# Mutating an antibody Fv against a Mycoplasma helix-turn-helix protein

The starting design is an antibody Fv that sits across a largely helical, acid-rich face of a sigma factor-like helix-turn-helix DNA-binding protein from an unclassified Mycoplasma. All structures and judgments of binding here come from computation, not experiment.

Target sequence: MKKNPLNEREKWLVYYDRYEHFLTQAQKQTFHLYYLEDLTLQEVADVLATTRQAVSDTLKKARQKLSSVAAKLRG

Starting Fv: VH: QVQLVQSGAEVKKPGSSVKVSCKASGYTFGNNPMHWVRQAPGQGLEWMGWIVAFNDNTQYNEKFKGRVTITADKSTSTAYMELSSLRSEDTAVYYCARFGQRRGYWGQGTTVTVSS VL: DIQMTQSPSSLSASVGDRVTITCKASQNIDNDLAWYQQKPGKAPKSLISSASSLDSGVPSRFSGSGSGTDFTLTISSLQPEDFATYFCQQKYSSSWTFGQGTKVEIK

Predicted structure:
């Protein structure tokens, strides 16, 4: 029973490519640095001059939004 | 693919400075922190600091604050590490690196030898 | 700064042995820990990210475990090419630190 982080990351990248316009600017910026640029949570926090927890919370909200939109639009 | 290419080996006298370059390709240089790490002969890895090129934001290991300056040139995708007031204990291999969440990418290393 | 303490500092083992290296953080670092292998004259090579995720191309005999403060790298069956020094690295804070290293030598 092996987790495959590439499959999970690829899912979020596919959703982002399709649905990013439903995200706020802050959510897009944070998501891009974390998933597309592969920065750690702390690195994203440092780049955006915020906290690790704020980055984590923003990513969580972005993922929740992308999942919600993906579920609604695919039926 | 990510590639980090460093300047060549240096021989320096005590009291002088050295500036090592690291040219990056294969990723978005400006948004990714570039790290500098050194390794004295037979010793472990010692993180020196990082820079984010798009805004020149830096963080230094406090052991090196005052002697190390890390800079970047976005137009050439090149980072620089300058270490001043060199001593024999600064003899080491100096690496640039991009770490990120997953695989770390390292330059080939630059040997700096400090001797009279 | 977050201190990373590795043990042992060196070990001798035979081909086929199970090797265990530990890394302890001075504070909680969640699972933000990487393991590296370094052979003489070479830059470190990534083995494991996020405490337990095997990096691409790394043999399955390598595994990582742990979270919080205590982490372990295991080589299930040591091979001749595994002679190297192994380092852990925390990626939790902006001031990044490495363990002191563990040199693995063949008996």
């Amino acid at each position: 029973m092996k987790k495959n982080p590439l499959n999970e990351r690829e899912k979020w990248l596919v959703y982002y490519d399709r649905y990013e316009h439903f995200l706020t600017q802050a959510q897009k910026q944070t998501f891009h640095l974390y998933y597309l640029e592969d920065l750690t949570l702390q690195e994203v926090a440092d780049v955006l001059a915020t906290t690790r927890q704020a980055v984590s919370d923003t990513l969580k909200k972005a993922r929740q939004k992308l999942s919600s939109v993906a579920a609604k639009l695919r039926g | 693919q990510v590639q980090l290419v460093q300047s060549g080996a240096e021989v320096k006298k005590p009291g002088s400075s050295v500036k090592v370059s690291c040219k990056a390709s294969g990723y978005t240089f400006g948004n990714n922190p570039m790290h500098w790490v050194r390794q004295a002969p037979g010793q472990g890895l010692e993180w020196m600091g990082w820079i984010v090129a798009f805004n020149d934001n830096t963080q230094y290991n406090e052991k090196f604050k005052g002697r190390v300056t890390i800079t970047a040139d976005k137009s050439t995708s090149t980072a620089y590490m300058e270490l001043s007031s060199l001593r024999s204990e600064d003899t080491a291999v100096y690496y640039c690196a991009r770490f990120g969440q997953r695989r770390g990418y390292w330059g080939q290393g630059t040997t700096v030898t400090v001797s009279s | 700064d977050i201190q990373m303490t590795q043990s042992p500092s060196s070990l001798s083992a035979s081909v086929g042995d199970r090797v265990t290296i530990t890394c302890k953080a001075s504070q909680n670092i969640d699972n933000d820990l990487a393991w590296y292998q370094q052979k003489p004259g070479k830059a470190p090579k990534s083995l494991i990210s996020s405490a337990s995720s095997l990096d691409s191309g790394v043999p399955s005999r390598f595994s990582g475990s742990g979270s919080g403060t205590d982490f372990t790298l295991t080589i299930s069956s040591l091979q001749p090419e595994d002679f190297a020094t192994y380092f852990c690295q925390q990626k939790y804070s902006s001031s990044w630190t490495f363990g002191q290293g563990t040199k693995v030598e063949i008996k």

Numbering is sequential along each chain. Heavy-chain CDR-H1 meets target Glu37 and Glu43, CDR-H2 covers Asp46 and Val47, and CDR-H3 follows the loop from Asp38 to Thr40, where heavy-chain Gln101 makes several hydrogen bonds. Light-chain Asp30 and Asp32 form salt bridges with target Arg52. Each mutant is compared with the parent, the best design so far.

## Heavy-chain N31L

Asn31 in CDR-H1 rests against target Leu33. Replacing it with leucine is predicted to strengthen binding, and this mutant becomes the parent. Leu31 lies against target Glu37, perhaps covering the nonpolar stem of that side chain.

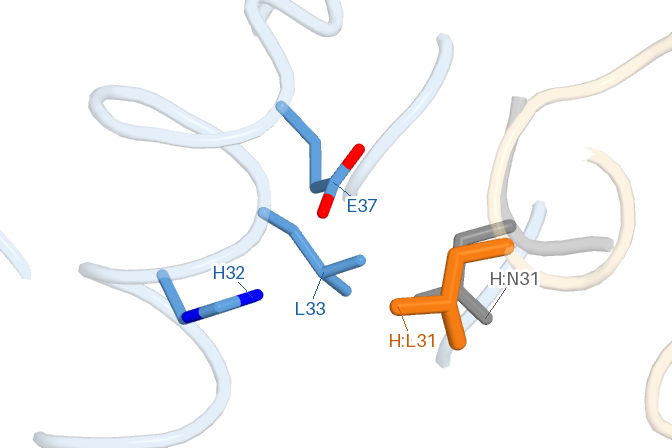
Heavy-chain N31L near target His32, Leu33 and Glu37, with the old side chain gray, the new one orange and target residues blue. Each close-up shows one of several predicted models, with close polar atoms joined by dashes; only those that persist from model to model count as bonds in the text.

## Heavy-chain T28V and F99K, light-chain S93R

Thr28 hydrogen-bonds to target Glu37, while Phe99 only grazes Glu43 and Ser93 grazes Gln42. The mutant brings a large predicted loss. Lys99 forms a salt bridge with Glu43, but the Fv shifts, Val28 leaves Glu37, and heavy-chain His35 loses its hydrogen bond to Glu43. The new charge pair apparently cannot repay these disruptions.

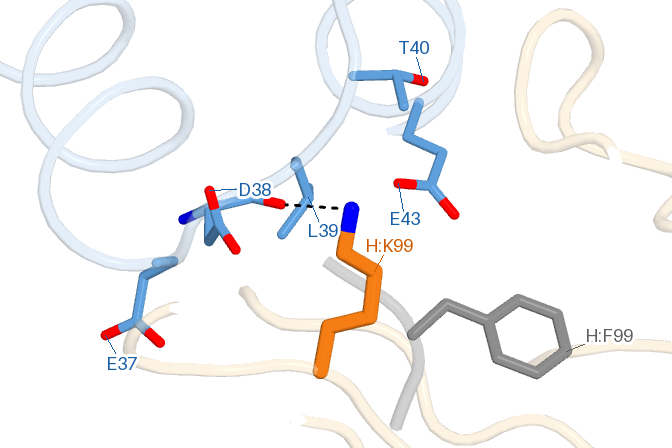
Heavy-chain F99K near target Asp38 and Glu43, with the old binder laid onto the new pose.

## Heavy-chain Q59N and G100T

Gln59 brushes target Asp46, and the backbone of Gly100 hydrogen-bonds to Glu43. These mutations are predicted to destabilize the complex greatly. Asn59 makes no lasting contact, Thr100 bonds to Asp38, and heavy-chain His35 again releases Glu43. A side chain at position 100 may distort CDR-H3.

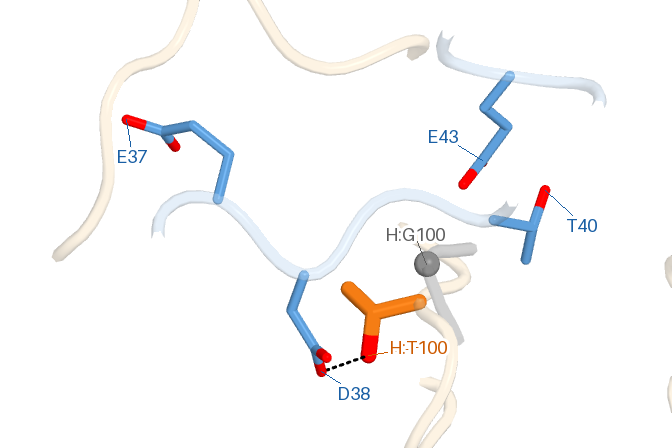
Heavy-chain G100T near target Asp38 and Glu43.

## Heavy-chain T28V, N55L and F99L

Thr28 bonds to target Glu37, Asn55 has no stable contact, and Phe99 skims Glu43. Binding is predicted to weaken sharply. Valine lacks the hydroxyl needed to hold Glu37, and the two leucines only brush Val47 and Glu43, so the added hydrophobicity seems to buy little.

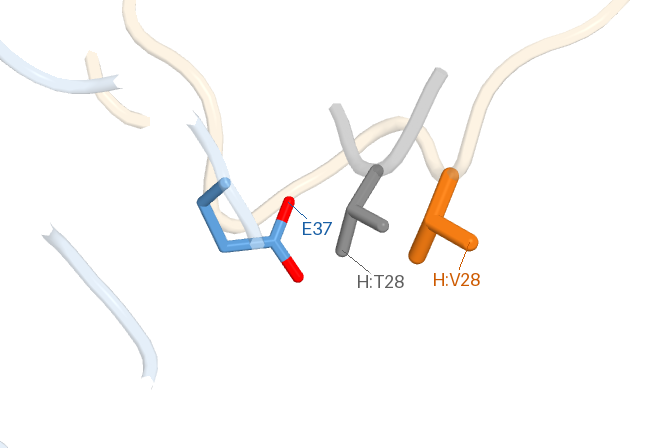
Heavy-chain T28V near target Glu37.

## Heavy-chain W50Y, light-chain Y92L

Trp50 lies against target Asp46, while Tyr92 rests on Arg52 and bonds to it through the backbone. The result is a large predicted loss. Tyr50 gains a hydrogen bond to Asp46, but Leu92 keeps only the packing, and light-chain Ser94 loses its bonds to Gln42 and Asp46. CDR-L3 probably sits less well.

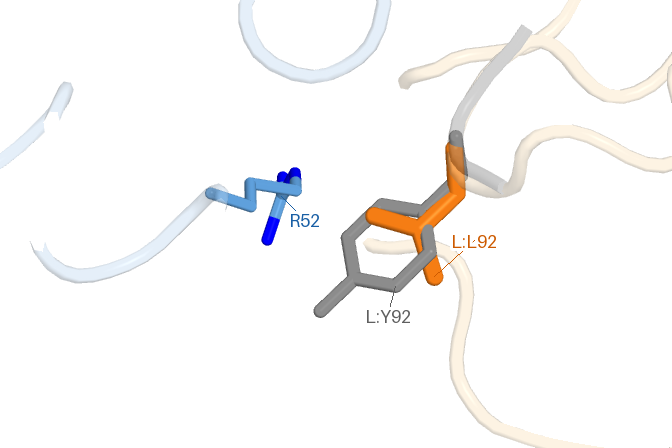
Light-chain Y92L near target Arg52.

## Heavy-chain L31M and R98N

Leu31 touches target Glu37, and Arg98 hydrogen-bonds to that residue's backbone. This pair is predicted to weaken binding. Met31 preserves the packing, whereas the short Asn98 no longer reaches the target, making R98N the likelier cause.

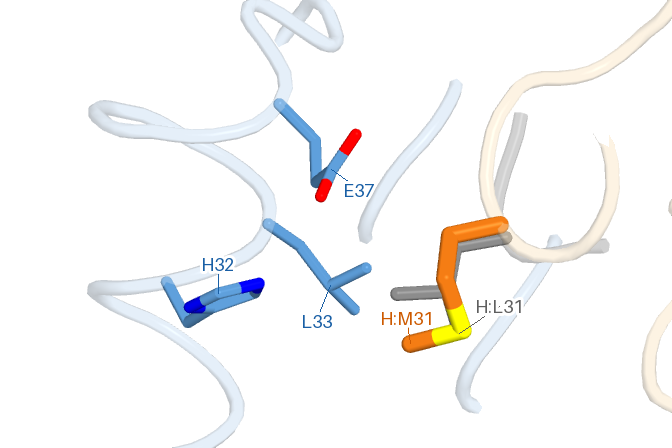
Heavy-chain L31M near target His32, Leu33 and Glu37.

## Heavy-chain P33R and R98Y

Pro33 nestles among target Leu39, Glu43 and Val47, and Arg98 holds the Glu37 backbone. The mutations are predicted to destabilize the complex severely. Arg33 forms salt bridges with Glu43 and Asp46, and Tyr98 bonds to Glu37, but the Fv moves and heavy-chain Thr28 and Leu31 lose Glu37. Fit may matter more here than complementary charge.

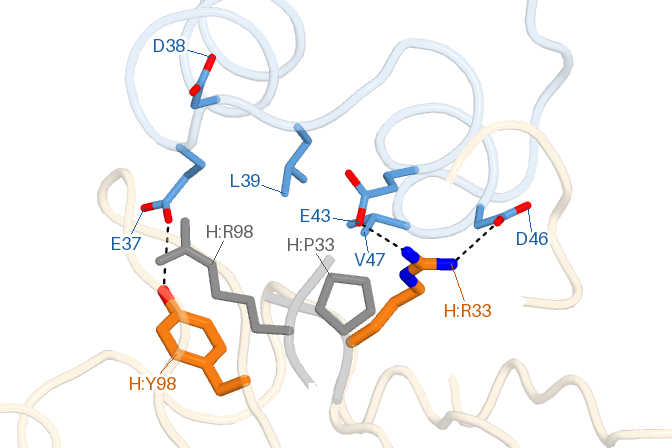
Heavy-chain P33R and R98Y near target Glu37, Leu39, Glu43, Asp46 and Val47.

## Heavy-chain F99S

Phe99 makes only marginal contact with target Glu43. Serine alone nevertheless produces a large predicted loss. Its own contact is equally faint, but heavy-chain His35 loses its bond to Glu43, Arg98 its bond to the Glu37 backbone, and Pro33 its contact with Val47. The phenyl ring probably props up these neighbours, which would also fit the lysine and leucine mutants.

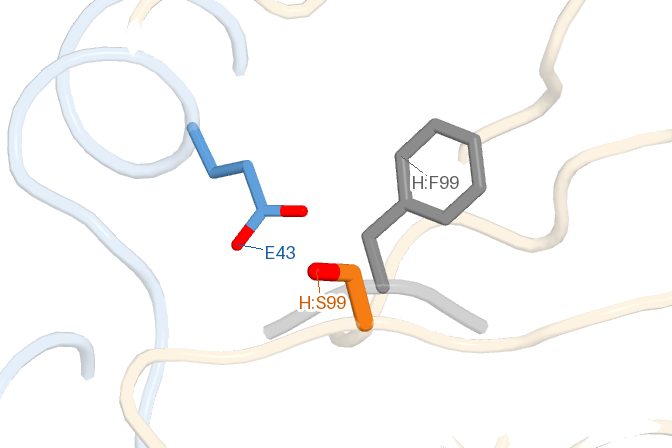
Heavy-chain F99S near target Glu43.

## Heavy-chain T28N and L31G, light-chain W96Y

Thr28 and Leu31 both engage target Glu37, and Trp96 lies against Gln42 and Glu43. The combination is predicted to weaken binding. Asn28 touches Glu37 without bonding, Gly31 offers little surface, and Tyr96 trades Gln42 for a hydrogen bond to Asp46. A looser hold on Glu37 may outweigh that bond.

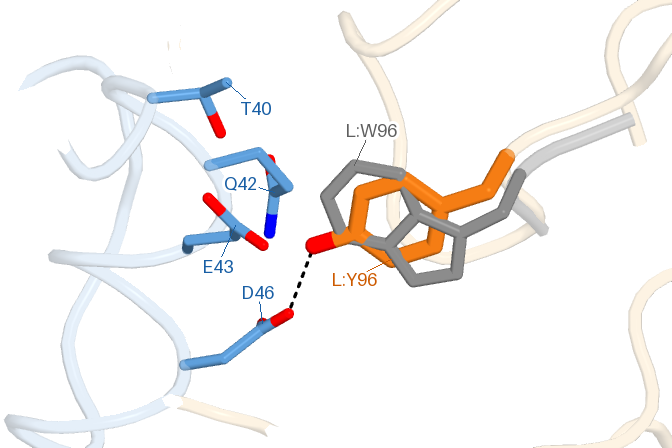
Light-chain W96Y near target Gln42, Glu43 and Asp46.

## Heavy-chain N57R, light-chain I29V

Asn57 in CDR-H2 just reaches target Asp46 and Val47, while Ile29 has no persistent contact. The mutant gives a predicted gain and becomes the parent. Arg57 bonds to the Asp46 backbone and lies against Ala49, and heavy-chain Val52 and Phe54 close onto Val47. Val29 stays off the target, so arginine's reach is the likelier explanation, though it is not tested alone.

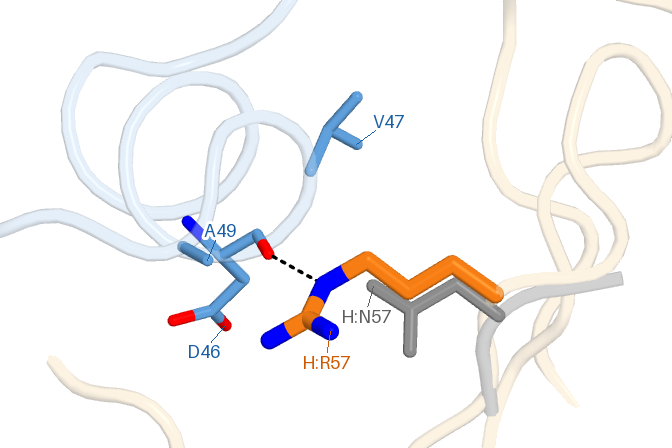
Heavy-chain N57R near target Asp46, Val47 and Ala49.

## Heavy-chain P33M, light-chain Y92G and W96K

Pro33 contacts target Leu39, Glu43 and Val47, Tyr92 holds Arg52, and Trp96 covers Gln42 and Glu43. A large predicted loss follows. The Fv repositions, Met33 meets Glu37 and Leu39, Gly92 loses the target, and Lys96 scarcely reaches Glu43. Removing three rings probably strips away too much fitted surface.

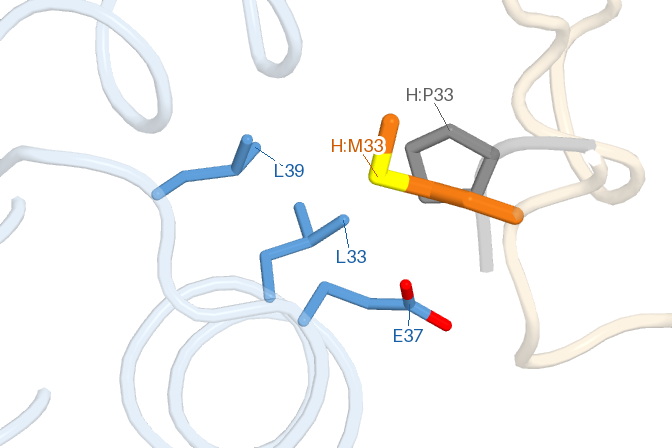
Heavy-chain P33M near target Leu33, Glu37 and Leu39, with the old binder laid onto the new pose.

## Heavy-chain N55A and R57Y, light-chain Y92F

Asn55 grazes target Val47, Arg57 engages the Asp46 backbone and Ala49, and Tyr92 holds Arg52. Together the mutations are predicted to weaken binding greatly. Phe92 retains its contacts, but Tyr57 merely rests on Asp46, and heavy-chain Pro33, Val52 and Phe54 all leave Val47. This points toward the CDR-H2 mutations.

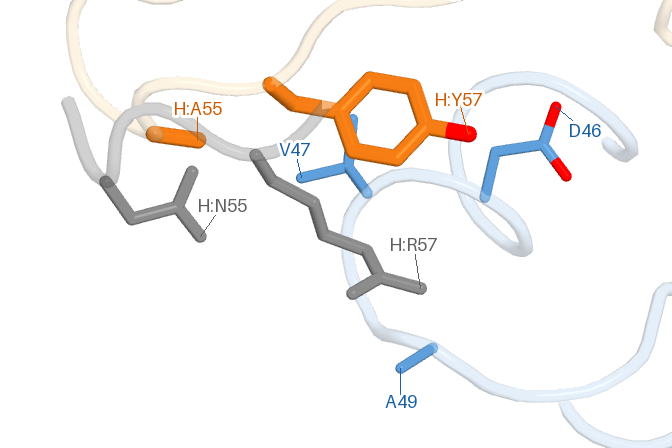
Heavy-chain R57Y and N55A near target Asp46, Val47 and Ala49.

## Heavy-chain L31N and R57N

Leu31 lies on target Glu37, and Arg57 spans Asp46 and Ala49. Restoring both original asparagines is predicted to destabilize the complex. Each makes only glancing contacts, suggesting that at least one of these positions benefits from a larger side chain.

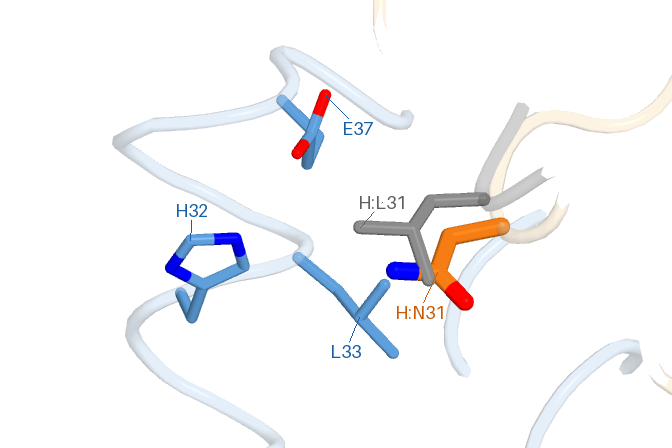
Heavy-chain L31N near target His32, Leu33 and Glu37.

## Heavy-chain N55P, light-chain S94I

Asn55 skims target Val47, while Ser94 hydrogen-bonds to Gln42 and Asp46. The predicted loss is large. Ile94 touches both residues but cannot bond to them, probably leaving polar groups unsatisfied. Pro55 may also disturb CDR-H2, since heavy-chain Phe54 leaves Val47.

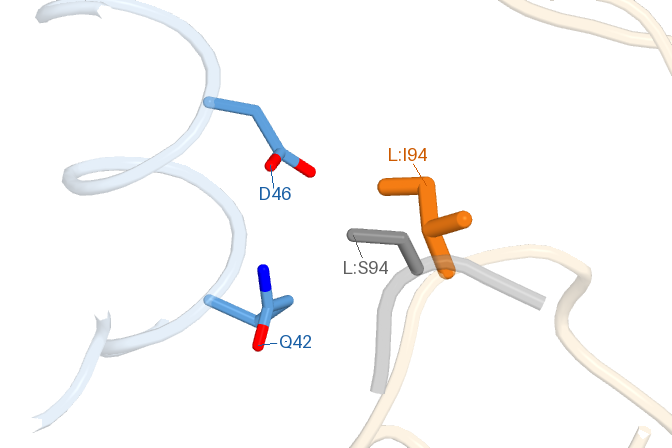
Light-chain S94I near target Gln42 and Asp46.

## Heavy-chain P33N, Q59H and G100Y

Pro33 sits among target Leu39, Glu43 and Val47, Gln59 touches Asp46, and the Gly100 backbone bonds to Glu43. This mutant is predicted to destabilize the complex greatly. His59 keeps Asp46, Asn33 makes little contact, and Tyr100 meets Leu36 and Glu37. The Fv shifts, perhaps to accommodate the tyrosine, and heavy-chain Thr28, Asn32 and His35 lose their bonds to the two glutamates.

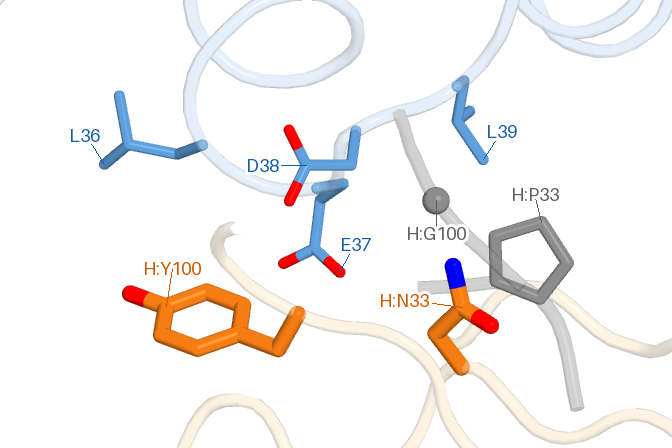
Heavy-chain G100Y and P33N near target Leu36, Glu37, Asp38 and Leu39, with the old binder laid onto the new pose.

## Heavy-chain P33Y and G100D

Both Pro33 and Gly100 contact target Glu43, with the proline also touching Leu39 and Val47. Binding is predicted to weaken substantially. Tyr33 lies on Glu43 and Asp46, while Asp100 brings negative charge next to Asp38. The same three CDR-H1 hydrogen bonds disappear, plausibly through crowding and repulsion.

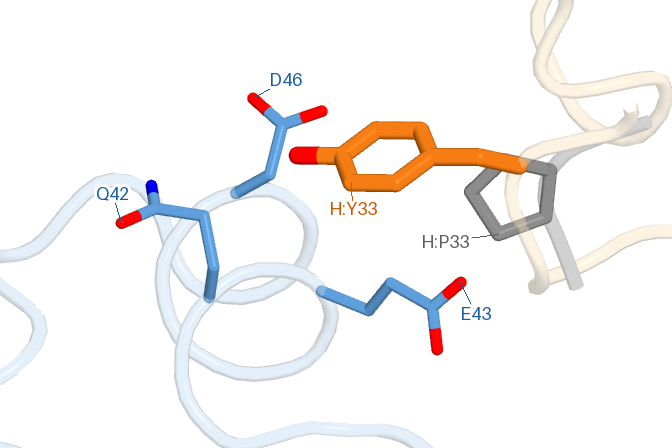
Heavy-chain P33Y near target Gln42, Glu43 and Asp46.

## Heavy-chain R102Y, light-chain Y92S

Arg102 packs against target Asp38 and bonds to it through the backbone, close to the like-charged Arg9. Tyr92 holds target Arg52. The pair yields a predicted loss. Tyr102 removes the charge conflict but keeps only the packing, and Ser92 hardly reaches Arg52. The lost contacts seem to outweigh any electrostatic relief.

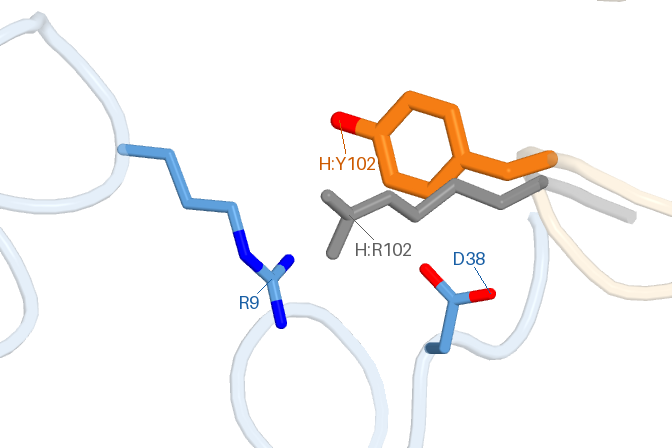
Heavy-chain R102Y near target Arg9 and Asp38.

## Heavy-chain L31E, light-chain L33F and K91L

Leu31 rests on target Glu37, light-chain Leu33 has no regular contact, and Lys91 touches target Thr40. The mutations are predicted to stabilize the complex and are carried forward. Glu31 hydrogen-bonds to target His32, despite lying near the like-charged Glu37. Leu91 keeps the Thr40 contact without a charge, and Phe33 stays off the target. The new bond or easier burial at position 91 may help, but no mutation is isolated and some contacts disappear, including the heavy-chain Gly100 bond to Glu43.

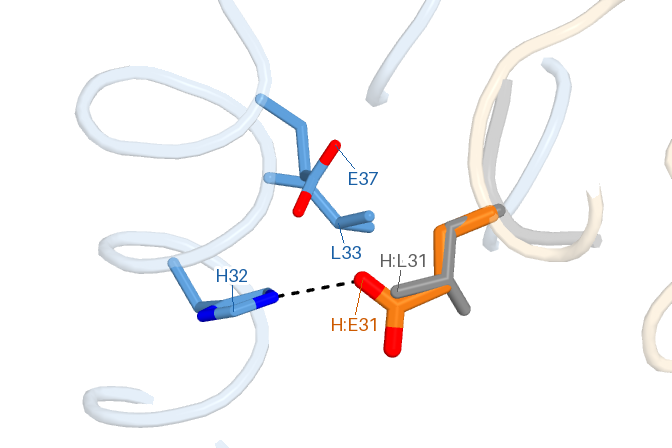
Heavy-chain L31E near target His32, Leu33 and Glu37.

## The best design and what the target favors

That mutant is the best overall, with a confidently modelled interface and a large predicted gain over the start. It carries heavy-chain N31E and N57R and light-chain I29V, L33F and K91L.

Final Fv: VH: QVQLVQSGAEVKKPGSSVKVSCKASGYTFGENPMHWVRQAPGQGLEWMGWIVAFNDRTQYNEKFKGRVTITADKSTSTAYMELSSLRSEDTAVYYCARFGQRRGYWGQGTTVTVSS VL: DIQMTQSPSSLSASVGDRVTITCKASQNVDNDFAWYQQKPGKAPKSLISSASSLDSGVPSRFSGSGSGTDFTLTISSLQPEDFATYFCQQLYSSSWTFGQGTKVEIK

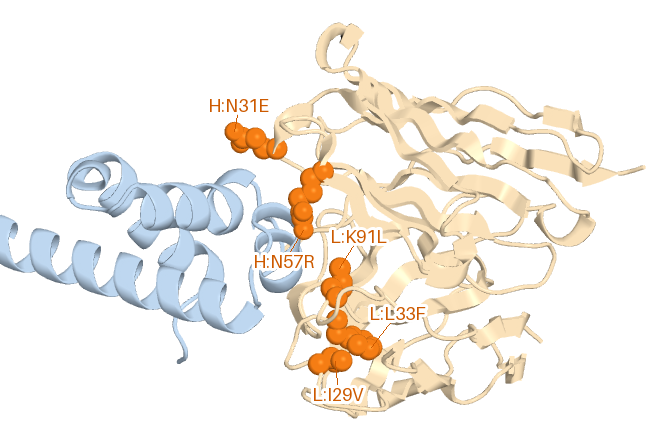
The final complex, with the target pale blue, the binder pale orange and side chains that differ from the start as orange spheres.

The predictions favor hydrogen-bond donors around the target's acids: heavy-chain Thr28 and Asn32 at Glu37, heavy-chain His35 at Glu43, and light-chain Ser94 at Gln42 and Asp46. Long heavy-chain side chains reach the target backbone, with Arg98 at Glu37, Gln101 along the loop and Arg57 at Asp46. Heavy-chain Pro33, Trp50 and Val52 cover target Val47, while light-chain Asp30, Asp32 and an aromatic residue at 92 surround target Arg52. Heavy-chain position 31 is more flexible, with leucine and glutamate each appearing in a predicted gain.

The predictions argue against replacing heavy-chain Phe99, despite its faint contact, and against altering heavy-chain Pro33 or Gly100, although those two are tested only in combinations. They also disfavor exchanging interface hydroxyls for hydrocarbon, or adding salt bridges at the expense of the existing fit. Every mutant that breaks the bond between heavy-chain His35 and target Glu43 shows a large predicted loss.